# Fitting an antibody Fv to ribosomal protein L7AE

This site on the large-subunit ribosomal protein L7AE poses a mixed chemical problem. Aromatic side chains on a strand lie between charged helices and a polar, glycine-containing loop, so a binder must cover nonpolar surface while accommodating groups that otherwise bond to water. All structures and binding effects here are computed, not measured, and may be mistaken.

Target sequence: MQKVYNIIGLAQRAGKVSSGVMAAKSSIIRRKACLLVMSNDIAANNKETLVSLCEKKGIPFVFLGNKYELGNCVGKAYRVAITINDRKMAEKILQVAKGMGDEANSMGVFEWPK

Starting Fv: VH: QVQLQESGPGLVKPSETLSLTCTVSGFSVSDYNWHWVRQAPGKGLEWLGVIERSGSTNYNTPFTSRLTISVDTSKNQFSLKLSSVTAADTAVYYCARGNFNILDHWGQGTLVTVSS VL: EIVLTQSPDFQSVTPKEKVTITCRASQSVYQQLHWYQQKPDQSPKLLIKHVSILNSGIPSRFSGSGSGTDFTLTINSLEAEDAATYYCQQYQRYPLTFGQGTKLEIK

Numbering is sequential along each chain. Each trial mutates the incumbent, the best design so far, and is compared with it.

## The VL loops and their border with VH

In trial 1, VL Q92L scores below the starting design. The CDR-L3 glutamine only brushes target D102, N105 and S106, and the variant cannot be placed reliably. Leucine may suit this polar loop poorly, though such light contacts explain little.

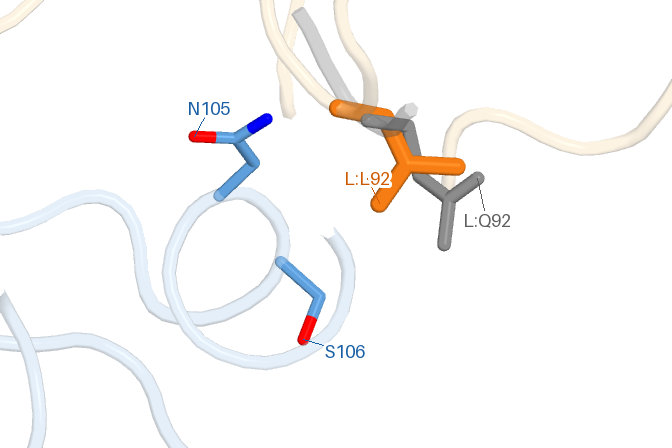
VL Q92L near target N105 and S106, with the old side chain gray, the new one orange and target residues blue. Dashes in these pictures mark polar contacts in a single prediction; the discussion ignores those that don't recur across predictions.

VL I53V, in trial 2, is less likely to bind, by the model. The CDR-L2 isoleucine rests against V51 on a target helix. The variant's binding geometry is uncertain, but valine, one carbon smaller, may fill that hydrophobic contact less fully.

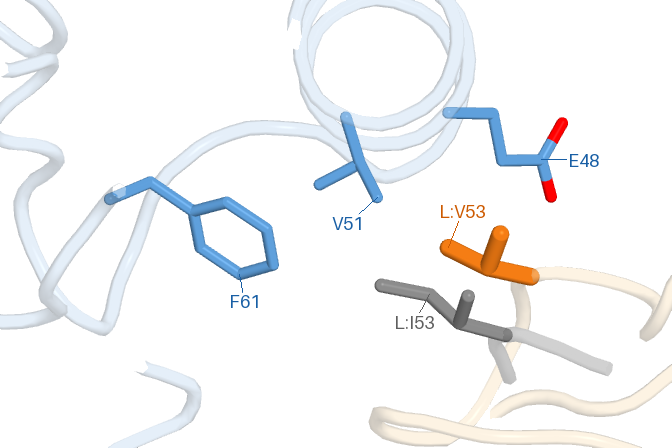
VL I53V beside target E48, V51 and F61.

Trial 3, VL Y94R, scores about level with the incumbent and is not kept. Tyrosine grazes target G101, D102 and N105, whereas arginine lies against N105. VH F100 also gains contact with target P60, and VL R93 with target D102, without a net predicted benefit.

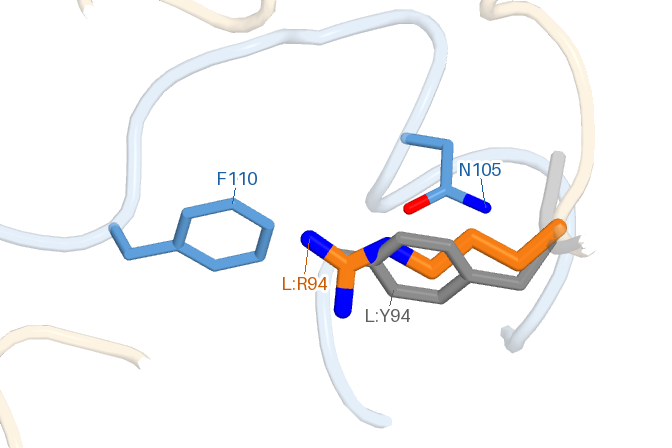
VL Y94R near target N105 and F110, with the old binder overlaid on the new pose.

Trial 4 combines VH N99D/VL Y94I and scores far below the incumbent. The asparagine hydrogen-bonds to the backbone of target E111, while the tyrosine makes only glancing contacts. No dependable pose emerges. Aspartate lacks the amide donor and may be repelled by E111, but neither mutation is tested alone.

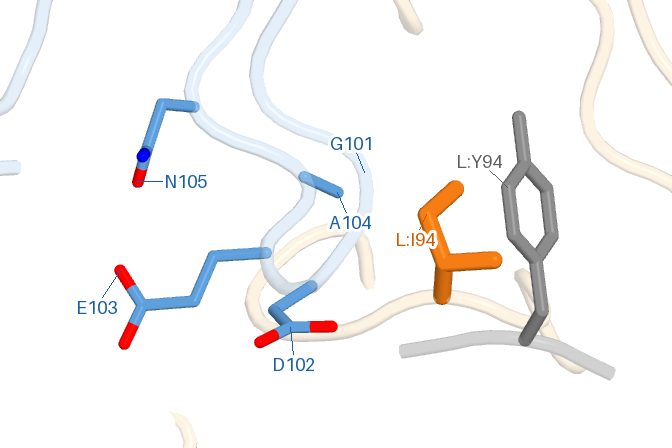
VL Y94I beside the target loop from G101 to N105.

In trial 5, VL Q31L is predicted to destabilize the complex greatly. This CDR-L1 glutamine lies against target N40 and F63 and hydrogen-bonds to target K47. Leucine's placement is unresolved, but it offers similar bulk with no side-chain acceptor for the lysine.

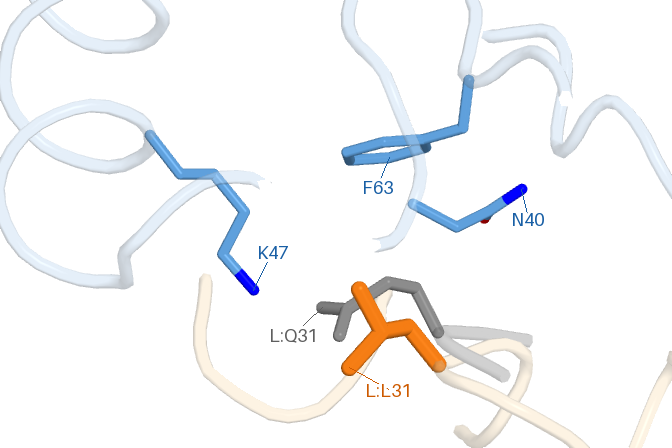
VL Q31L overlaid on the earlier pose, with target N40, K47 and F63.

VL Q31S, in trial 6, scores below the incumbent, again without a reliable pose. Serine is polar but probably too short to reproduce glutamine's contacts. Together, the two substitutions suggest that this position needs both reach and hydrogen bonding.

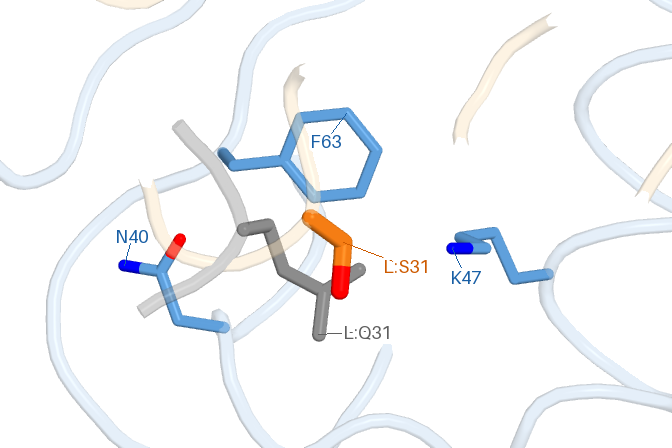
VL Q31S among target N40, K47 and F63.

## The VH loops and the VL rim

Trial 7, VH R53Q/F100Y, scores above the starting design and becomes the incumbent. VH R53 sits near the like charge of target K98, while its neutral replacement contacts target E111. In CDR-H3, the ring at position 100 trades target K98 and V109 for F61 and F110. Charge relief and new aromatic packing could both contribute, and the trial cannot separate them.

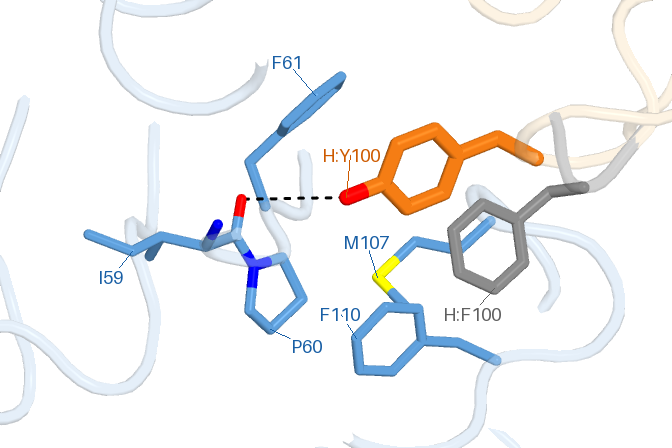
VH F100Y near target P60, F61 and F110, with the old binder overlaid on the new pose.

With VL Y30G, trial 8 is more likely to bind, by the model, and the mutation is carried forward. Tyrosine leans on target N40, which glycine hardly reaches. The pose shifts: the VL Q31 backbone gains a hydrogen bond to N40, and VH Y100 loses contact with target F110. Removing the ring may let CDR-L1 settle more favorably.

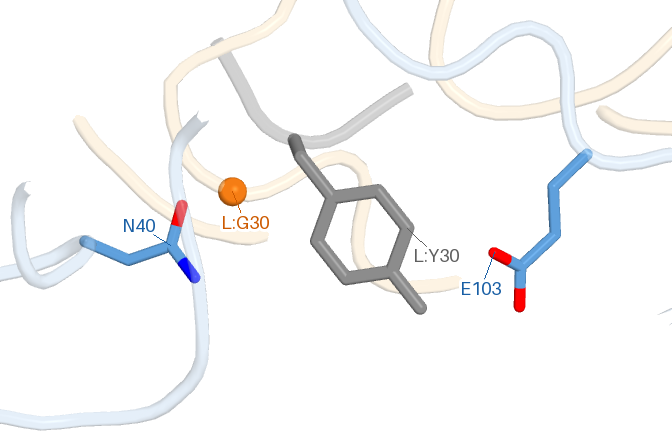
VL Y30G with target N40 and E103.

Trial 9, VL R93V, scores below the incumbent. Arginine skims target D102, E103 and A104, and valine skims G101 and N105. Elsewhere, the salt bridge between VH E52 and target K98 disappears. That loss, or the removal of positive charge beside an acidic loop, may account for the decline.

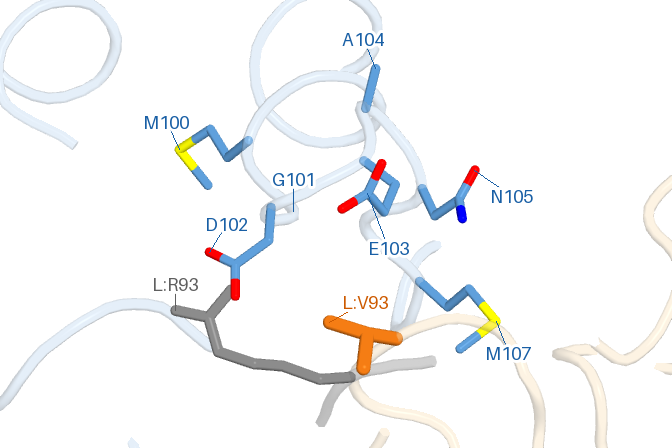
VL R93V along the target stretch from M100 to N105.

In trial 10, VH Y100L leaves predicted binding about unchanged, and tyrosine stays. Tyrosine contacts target F61 and S106, while leucine contacts P60 and F61. In this pose, an aliphatic side chain apparently covers F61 about as well as a ring.

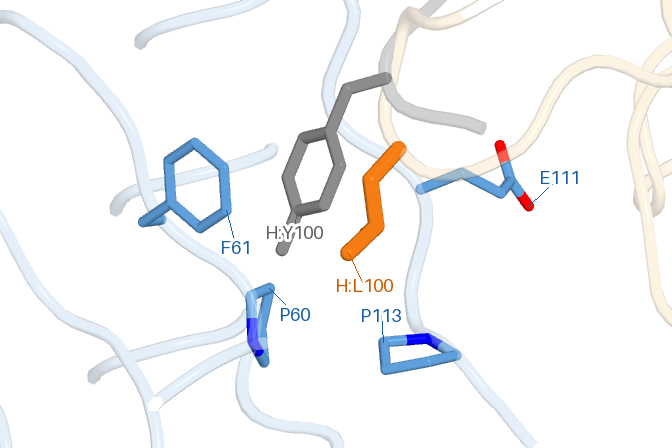
VH Y100L near target P60 and F61, with the old binder overlaid on the new pose.

## The target helix and aromatic strand

VL S52L/I53T, in trial 11, is much less likely to bind, by the model. The serine hydrogen-bonds to target K47, and the isoleucine lies across K47, E48 and V51. The variant has no trustworthy pose. Leucine removes a hydroxyl and threonine reduces hydrophobic surface, so either could be responsible.

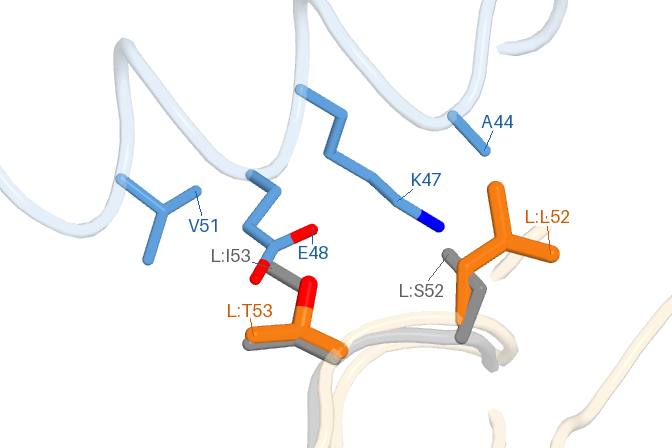
VL S52L/I53T overlaid on the earlier pose, with target A44, K47, E48 and V51.

Trial 12, VH Y100E/VL Q31Y, scores far below the incumbent. VH Y100 contacts target F61 and S106, while VL Q31 hydrogen-bonds to target N40 and K47 and touches F63. The new contacts cannot be assigned. A charge beside F61 and a bulky ring in the glutamine's network are both plausible liabilities.

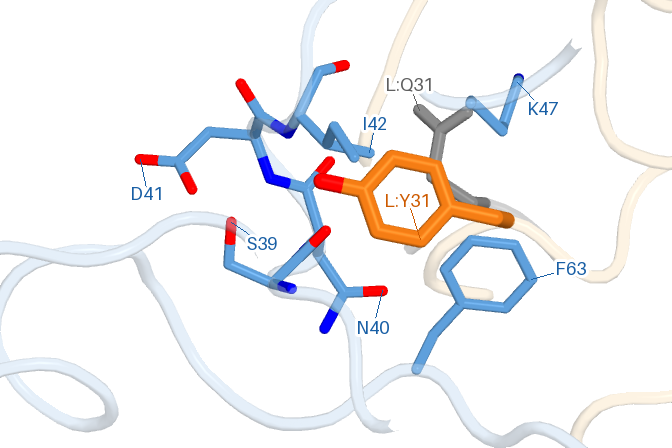
VL Q31Y overlaid on the earlier pose, with target N40, K47 and F63.

In trial 13, VH Y100M/VL V51Y is predicted to destabilize the complex severely. Methionine replaces the ring against target F61, and tyrosine replaces a valine that scarcely meets target K47. The resulting pose is uncertain. Since leucine is tolerated at VH 100, crowding of CDR-L2 by tyrosine is a reasonable suspicion, though an untested one.

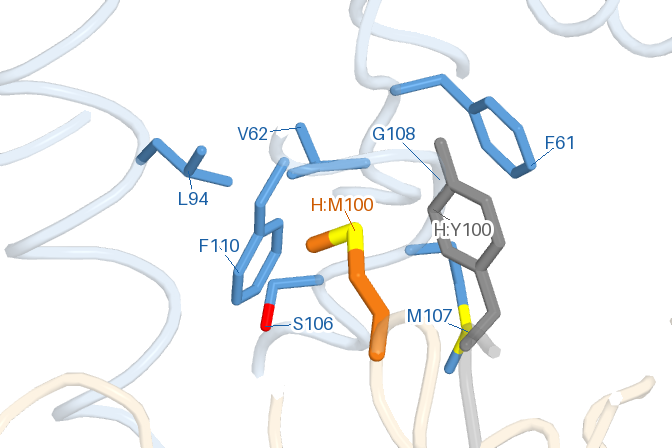
VH Y100M near target F61, S106 and F110.

VL Q32N, in trial 14, is predicted to stabilize the complex and joins the incumbent. Glutamine hydrogen-bonds to target N105, whereas the shorter asparagine has no persistent target contact. The VL Q31 backbone also loses its bond to target N40. These losses do not explain the gain.

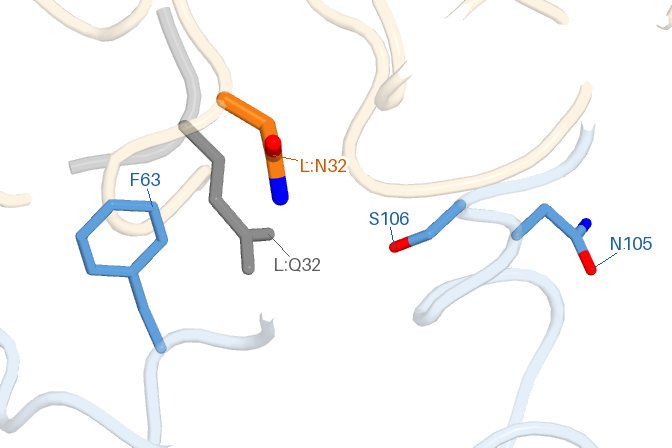
VL Q32N with target F63, N105 and S106.

Trial 15, VH Y100W, scores below this incumbent. Tyrosine now hydrogen-bonds to the backbone of target C54 and I59 and rests against E55, I59 and F61. Tryptophan contacts E55, P60 and F61 but makes neither bond. The hydroxyl probably matters in this arrangement, unlike the earlier one in which leucine suffices.

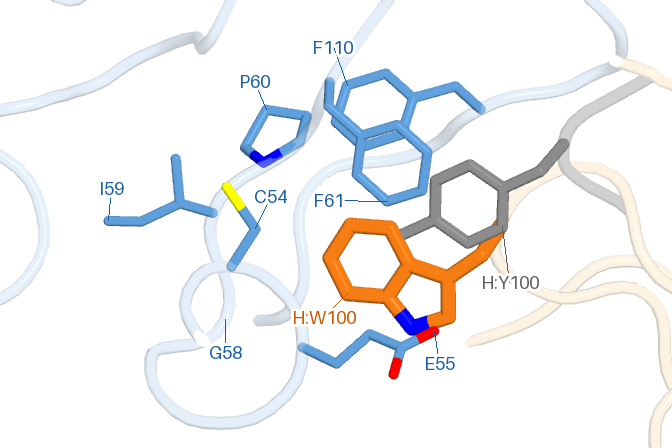
VH Y100W among target C54, E55, I59, P60 and F61.

In trial 16, VL H50W scores about the same as the incumbent, and histidine stays. Both residues cover target F61 and F63 and hydrogen-bond to target K47 through their own backbone. The larger ring appears to do the same job.

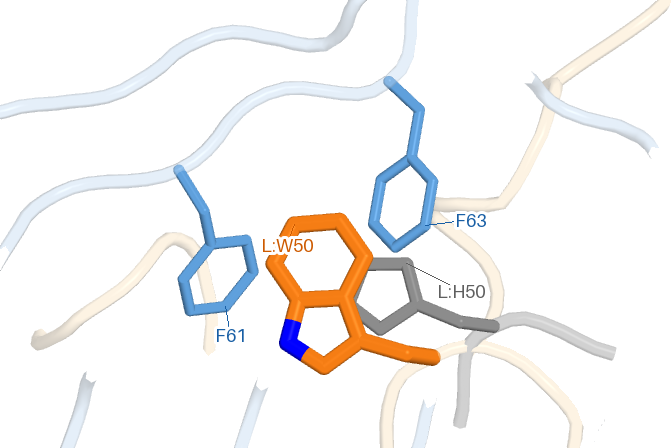
VL H50W against target F61 and F63.

## The assembled interface

The best design comes from trial 14 and carries VH R53Q/F100Y and VL Y30G/Q32N. It scores far above the start, and its interface is predicted with confidence.

Final Fv: VH: QVQLQESGPGLVKPSETLSLTCTVSGFSVSDYNWHWVRQAPGKGLEWLGVIEQSGSTNYNTPFTSRLTISVDTSKNQFSLKLSSVTAADTAVYYCARGNYNILDHWGQGTLVTVSS VL: EIVLTQSPDFQSVTPKEKVTITCRASQSVGQNLHWYQQKPDQSPKLLIKHVSILNSGIPSRFSGSGSGTDFTLTINSLEAEDAATYYCQQYQRYPLTFGQGTKLEIK

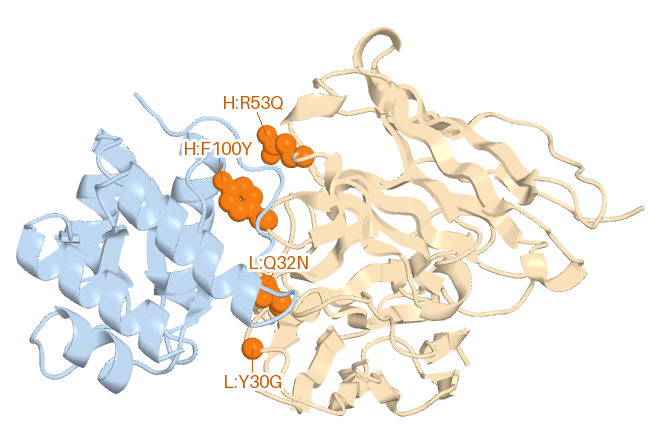
The final complex, with the target pale blue, the binder pale orange and side chains that differ from the start as orange spheres.

The predictions favor hydrophobic cover for target F61 and F63, bordered by well-placed hydrogen bonds. VL 50 supplies a ring, either histidine or tryptophan. Tyrosine at VH 100 covers F61 while bonding to the target backbone. Glutamine at VL 31 links target N40, K47 and F63, serine at VL 52 also bonds to K47, and isoleucine at VL 53 covers target V51. Modelled salt bridges join VH E52 to target K98 and VL K49 to target E55, although neither binder position is mutated here.

Around that core, the predictions favor glycine at VL 30, asparagine at VL 32 and arginine at VL 93. A neutral VH 53 is supported only together with VH Y100. They disfavor leucine or serine at VL 31, a smaller side chain at VL 53, aliphatic replacements at VL 92 and 93 beside the target's polar loop, and tryptophan at VH 100.